Target, a pathogenicity island protein: MEFIGFADAQEFIKISGISEWHFEREVCANAEFRKTCMFRFGKGGKRYIEIEPALKFIKENILIRETDL

Starting antibody Fv, with heavy (HC) and light (LC) chains each numbered sequentially: VH: QVQLQESGPGLVKPSETLSLTCTVSGGSVDGHFLSWIRQPPGKGLEWIGYIFGSDSQQYNPSLKSRVTISVDTAKNQFSLNLNSVTAADTAVYYCARSSDPDPETNLRLHNFAVWGQGTPVTVSS VL: DIVMTQSPLSLPVTPGEPASMSCRSSQSLVDAKGINFLDWYLQKPGQSPQLLIYLASKRFSGVSDRFSGSGSGTNFTLKISRVEAEDVGVYYCMQDFQAPITFGPGTKVDIK

Predicted structure:
Amino acid sequence: MEFIGFADAQEFIKISGISEWHFEREVCANAEFRKTCMFRFGKGGKRYIEIEPALKFIKENILIRETDL
Amino acid sequence: QVQLQESGPGLVKPSETLSLTCTVSGGSVDGHFLSWIRQPPGKGLEWIGYIFGSDSQQYNPSLKSRVTISVDTAKNQFSLNLNSVTAADTAVYYCARSSDPDPETNLRLHNFAVWGQGTPVTVSS
Amino acid sequence: DIVMTQSPLSLPVTPGEPASMSCRSSQSLVDAKGINFLDWYLQKPGQSPQLLIYLASKRFSGVSDRFSGSGSGTNFTLKISRVEAEDVGVYYCMQDFQAPITFGPGTKVDIK
């Protein structure tokens, strides 16, 4: 099953397998992630993450391949 | 200048709920970790928890069953509710707001860049 | 939970002289990128805590360059190059490497 559409922050944390702590510290702190993958209906509203681009972004730009450590 | 001010009752009876509000001025609640920290008389600091936005929160496991932190963006306020208090909950309660992301690392830090003045709360019959 | 310890717990100081205090954590605070998630706070008598140092060595905005932080992993040091009377208070280290956030017990700095 492909991941399509948007998830709110709590559902995206669950889907991604990334802890809330790392999601906020590492992923949401990334300005390009917020620009390209993260959306709101308005100020103060829930954060919605476009699932497929977000998972790709995290894999390519945030997580480190185990063999590269 | 960002300023934080705690408000709420200074005396709470055992088994009741402690409710505090932090009002933010000169800056926004949005885009920052919003935290509560407490300090029992003559003792050190204890992190209670944080909220980020309206949708992400973490609590100290020692308090998790009794605590709720919430944010009201329209009022530029965030709040603490601590249920079923005992004498052990007597402390000065601080609210705090995190810094902007660190410009060198771009990390959003779980720090306490701005603090309220603190509000003493006594739990007593 | 990460346990934070500090020494000394009481540090008498003389104005104009250097002072140094240490903080240790029960596990490493450094991530894979070499970033240390350790803060220092000062609580002056009768006041709220204030942030001095974050990420082990970076001075927060408005903090005097008399304060410097160093260390990595589990062992950290705060130094005051020339103590002033306004530096009196309790210095807390804090880790935000992982939840729950935890503080050290504090080093109380007093004038001799």

All structures and outcomes here are computed rather than measured, so real binding may differ.

## HC position 101

Problem: Does HC P101I improve or worsen predicted binding?

Solution: It improves it greatly. Pro101, in CDR-H3, has no steady contact with the target, whereas isoleucine packs against target Ala29. HC Ser56 also gains packing against target Glu20 and Glu24. The new hydrophobic contact probably helps, and removing proline may let the loop settle differently. This variant becomes the baseline.

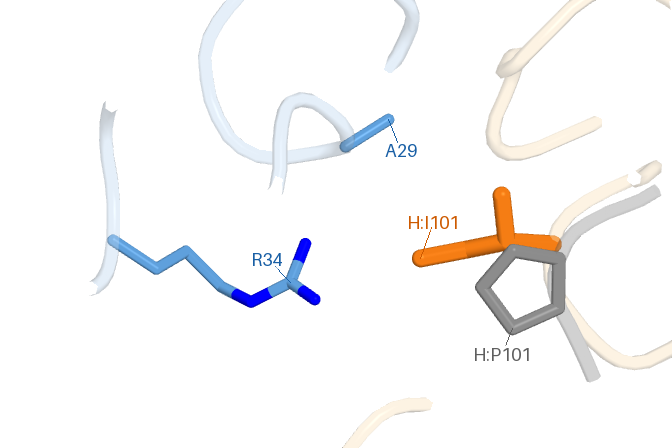
HC P101I near target Ala29 and Arg34, with the old side chain gray, the new one orange and target residues blue. These views use one predicted model apiece and draw its polar contacts as dashes; only those that persist from model to model count as bonds in the text.

## HC position 110

Problem: Would HC H110I change how the antibody is predicted to bind?

Solution: Yes, it is expected to bind far more weakly. His110, in CDR-H3, lies against target Trp21 and Arg25 and hydrogen-bonds to the arginine. Isoleucine offers neither a flat ring nor a polar group, which may be the trouble, but the variant cannot be placed reliably on the target, so its contacts are unknown. His110 stays.

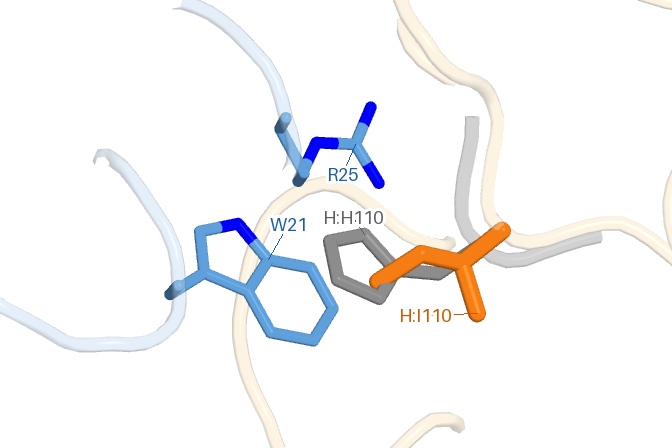
HC H110I beside target Trp21 and Arg25.

## HC positions 30, 52 and 56

Problem: Which way does predicted binding move with HC D30E/F52Y/S56A?

Solution: Downward. In CDR-H1, Asp30 forms a salt bridge with target Arg40; the longer glutamate instead meets target Lys43 and the Gly44 backbone. In CDR-H2, Tyr52 keeps phenylalanine's packing on target Arg47 but not on Glu24, and Ala56 lacks the hydroxyl that bonds to target Glu20 and Glu24. Any of these losses could be responsible, and none of the mutations is kept.

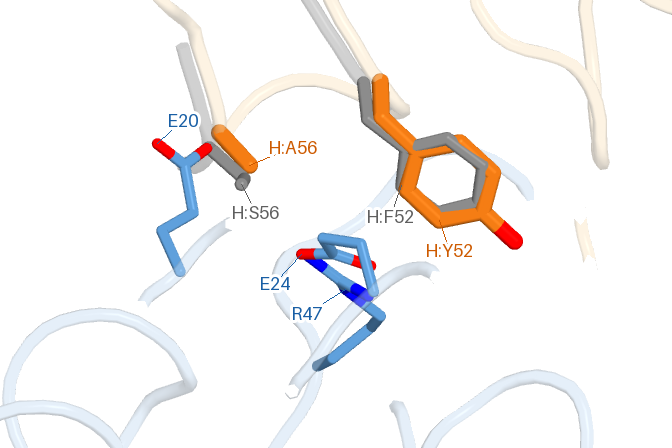
HC S56A and F52Y with target Glu20, Glu24 and Arg47.

## HC position 53

Problem: What does HC G53Y do to predicted binding?

Solution: It strengthens it. Gly53, in CDR-H2, makes no lasting contact, while tyrosine packs against target Met38, Arg40 and Arg47. An aromatic ring suits both methionine and the flat charged ends of arginines, which likely explains the gain. Nearby, HC Phe52, Ser54 and Asp55 pick up target Cys28, Gly44 and Lys46 respectively, though HC Tyr50 loses target Glu20. Tyr53 joins the baseline.

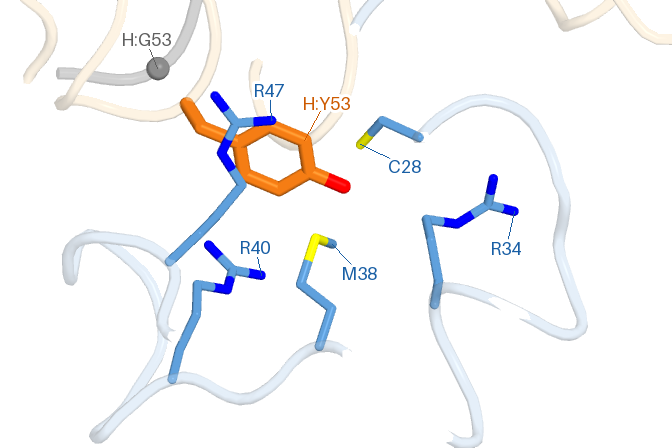
HC G53Y among target Cys28, Arg34, Met38, Arg40 and Arg47.

## HC position 55

Problem: Is HC D55H predicted to improve or worsen binding?

Solution: It worsens it sharply. Asp55, in CDR-H2, forms a salt bridge with target Arg47, bonds to that residue's backbone and packs against target Lys46. Histidine manages a hydrogen bond to Arg47 and rests on target Gln10, but the salt bridge disappears, and neighboring HC Tyr53 and Ser54 lose contacts too. A small acidic group appears to anchor this loop to the basic patch. Asp55 is retained.

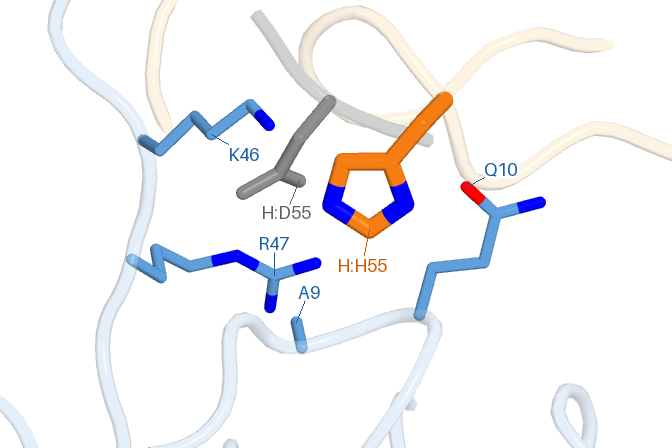
HC D55H with target Ala9, Gln10, Lys46 and Arg47.

## HC position 107

Problem: Would HC L107V bind any differently from the baseline in the model?

Solution: Yes, more weakly. Leu107, in CDR-H3, packs against target Arg25 and Glu26, whose side chains offer nonpolar stems below their charged tips. Valine only grazes them, probably because it is shorter and branches nearer the backbone. The baseline keeps leucine.

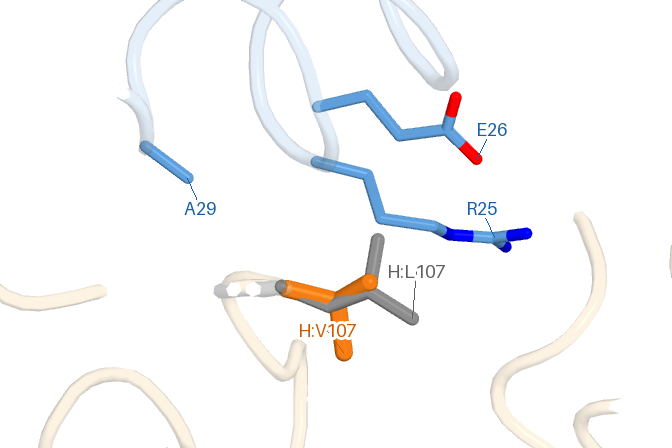
HC L107V near target Arg25, Glu26 and Ala29.

## LC position 96

Problem: In which direction does LC D96S move computed binding?

Solution: Neither; it stays about level. Asp96, in CDR-L3, hydrogen-bonds through its backbone to target Arg25, and serine bonds through its backbone to target Trp21 instead. Such bonds need no particular side chain, which may explain the tolerance. The salt bridge from LC Lys33 to target Glu26 also goes, without evident cost. The mutation is not adopted.

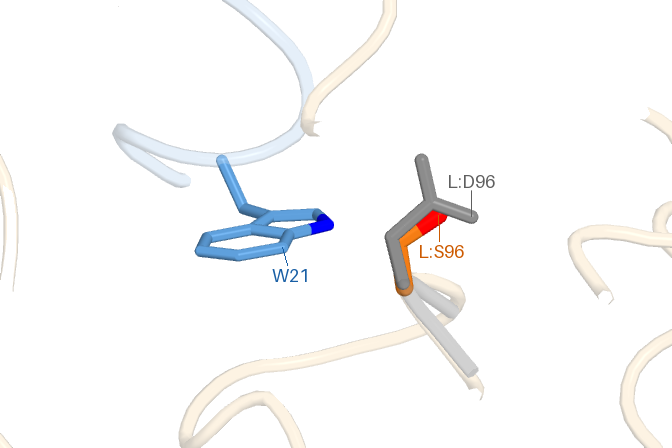
LC D96S beside target Trp21.

## HC positions 52 and 107, LC position 96

Problem: What is HC F52Y/L107I with LC D96G expected to do to binding?

Solution: It should weaken it. HC Tyr52 still packs against target Glu24 and Cys28 but gives up Arg47. HC Ile107 keeps leucine's contacts with target Arg25 and Glu26, while LC Gly96 loses the backbone bond to Arg25. Blame cannot be assigned to one mutation, although both variants with Tyr52 fare worse. The baseline is unchanged.

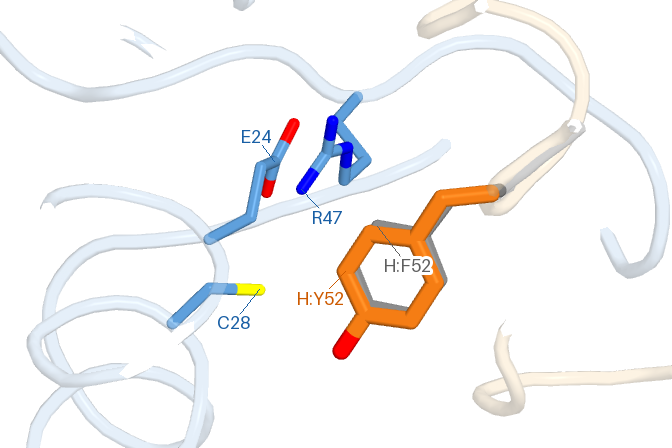
HC F52Y with target Glu24, Cys28 and Arg47.

## HC position 57

Problem: Does HC Q57N make predicted binding better or worse?

Solution: Neither; it looks neutral. In the baseline, Gln57 of CDR-H2 only brushes target Glu20, and the shorter asparagine does the same. With so little contact, the length of the amide side chain seems unimportant. Gln57 remains.

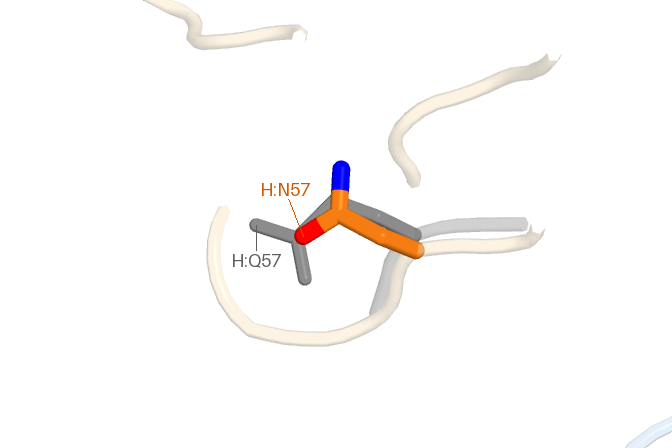
HC Q57N, with no target residue close enough to be drawn.

## HC position 56

Problem: Would HC S56L alter the predicted strength of binding?

Solution: Yes, it would lower it. Ser56 hydrogen-bonds to target Glu20 and Glu24. Leucine touches more of the target, packing against Gln10, Ile13 and both glutamates, but its side chain cannot form those bonds. Covering carboxylates without giving them a polar partner is probably costly, which also fits the earlier variant containing Ala56. Serine stays.

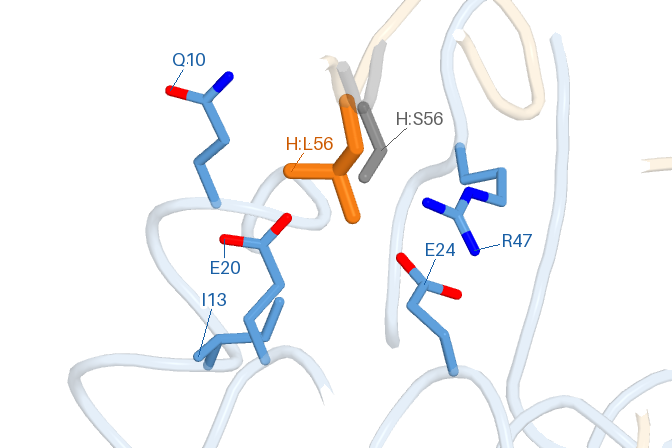
HC S56L among target Gln10, Ile13, Glu20, Glu24 and Arg47.

## HC positions 101 and 110, LC position 99

Problem: Where does modelled binding go with HC I101L/H110K and LC A99G?

Solution: Down. HC Leu101 preserves the contact with target Ala29, and HC Lys110 packs against target Trp21, as histidine does, adding a bond to its backbone. In CDR-L3, Gly99 lacks the methyl group that Ala99 sets against Trp21. A poorer fit around the tryptophan is plausible, but the mutations are not tested separately. All are discarded.

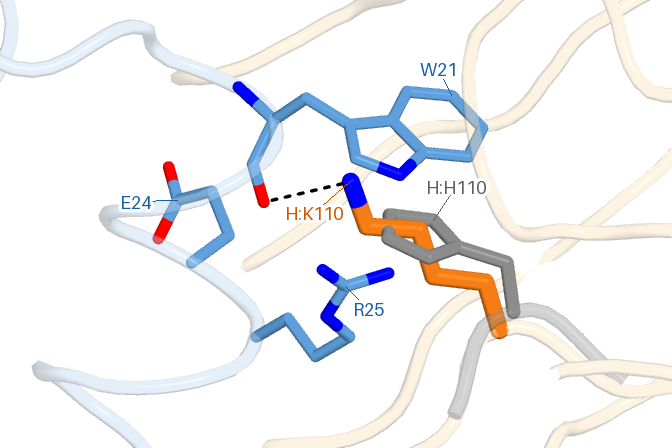
HC H110K with target Trp21, Glu24 and Arg25.

## HC positions 101 and 108, LC position 96

Problem: What does HC I101V/R108Y with LC D96S do to computed binding?

Solution: Nothing notable; it holds steady. HC Val101 still meets target Ala29. In CDR-H3, Tyr108 keeps arginine's backbone bond to target Arg25, removes a positive charge near target Arg34 and packs against target Cys28 and Ala29. LC Ser96 retains the backbone bond to Arg25, while HC Phe52 loses Cys28. Gains and losses may cancel, or each may be minor. The baseline stands.

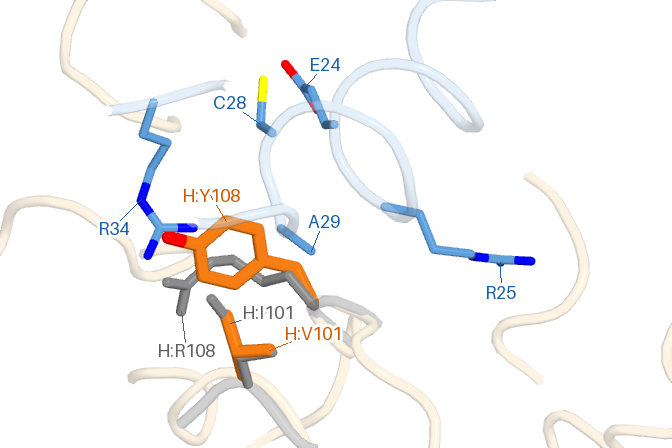
HC R108Y and I101V with target Glu24, Arg25, Cys28, Ala29 and Arg34.

## HC position 107

Problem: Is HC L107K expected to help or hurt binding?

Solution: The prediction is that it hurts. Lysine packs against target Arg25 and Glu26, like leucine, and adds a salt bridge to Glu26. However, LC Lys33 loses its own bridge to that glutamate, so the charge pair merely changes hands. Together with the valine result, this suggests that leucine's nonpolar shape matters more here than charge. Leu107 is kept.

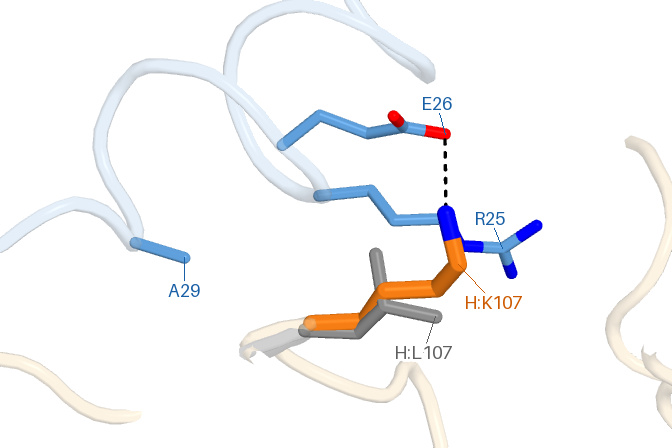
HC L107K near target Arg25, Glu26 and Ala29.

## HC position 53

Problem: Would HC Y53R be predicted to bind differently from the baseline?

Solution: Yes, more weakly. Arginine still packs against target Arg47 but loses tyrosine's packing on Met38 and Arg40, and it brings positive charge close to both target arginines. The contacts that HC Phe52, Ser54 and Asp55 gained with tyrosine also vanish. Repulsion and lost packing probably both contribute, so Tyr53 stays.

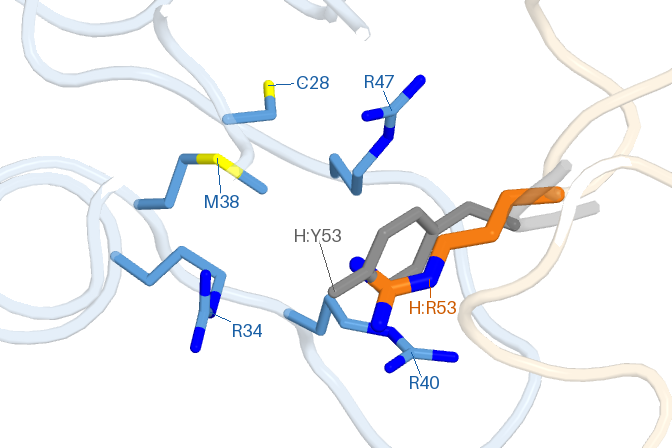
HC Y53R among target Cys28, Arg34, Met38, Arg40 and Arg47.

## HC positions 52 and 111, LC position 98

Problem: Which way does expected binding shift with HC F52T/N111D and LC Q98E?

Solution: Upward. HC Thr52 keeps phenylalanine's contact with target Glu24 but gives up Cys28 and Arg47. HC position 111, in CDR-H3, has no steady contact before or after, and LC position 98, in CDR-L3, only skims target Trp21 either way. Elsewhere, HC Tyr50 and Gln58 engage target Glu20, HC Arg108 bonds to the target Glu24 backbone, and LC Lys33 loses its salt bridge. The mutated residues' own contacts do not explain the gain, and none can be credited alone. All three enter the baseline.

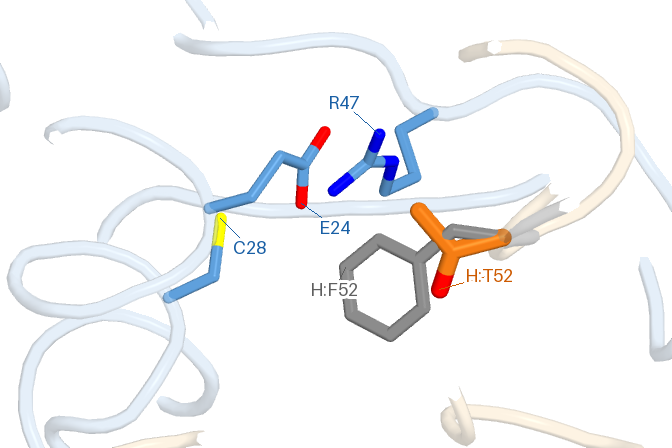
HC F52T with target Glu24, Cys28 and Arg47.

## The resulting design

The best design carries HC F52T/G53Y/P101I/N111D and LC Q98E. It is predicted to bind far better than the starting antibody, with a confidently modelled interface.

Final sequence: VH: QVQLQESGPGLVKPSETLSLTCTVSGGSVDGHFLSWIRQPPGKGLEWIGYITYSDSQQYNPSLKSRVTISVDTAKNQFSLNLNSVTAADTAVYYCARSSDIDPETNLRLHDFAVWGQGTPVTVSS VL: DIVMTQSPLSLPVTPGEPASMSCRSSQSLVDAKGINFLDWYLQKPGQSPQLLIYLASKRFSGVSDRFSGSGSGTNFTLKISRVEAEDVGVYYCMQDFEAPITFGPGTKVDIK

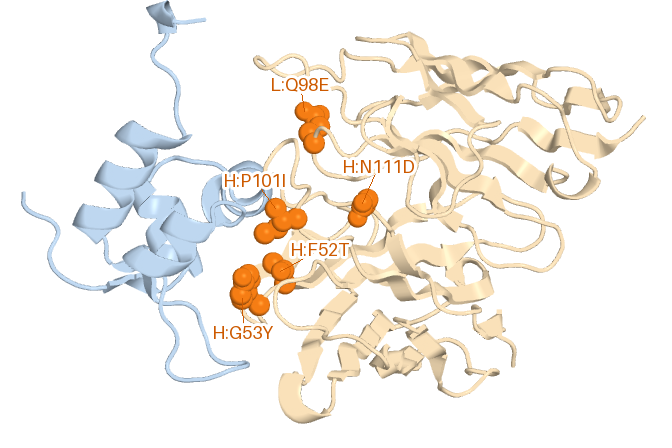
The final complex, with the target pale blue, the binder pale orange and side chains that differ from the start as orange spheres.

## What this target wants

At the target's basic patch, the predictions favor an aromatic HC Tyr53 against Met38, Arg40 and Arg47, and an acidic HC Asp55 paired with Arg47. HC Asp30 supplies a further salt bridge to target Arg40. Target Glu20 and Glu24 are best met by a small hydrogen-bond donor, HC Ser56.

Along CDR-H3, the predictions favor a hydrophobic residue such as Ile101 against target Ala29, Leu107 against target Arg25 and Glu26, and His110 against target Trp21, which HC Tyr50, LC Ala99 and LC Ile101 also surround. HC position 57 and LC position 96 tolerate the small polar replacements tried, and HC Thr52 is supported only alongside HC Asp111 and LC Glu98.

The predictions argue against positive charge at HC 53, losing the acid at HC 55, a nonpolar residue at HC 56, valine or lysine at HC 107, and isoleucine at HC 110. Extra packing or a new salt bridge does not reliably help when it displaces a well-matched contact.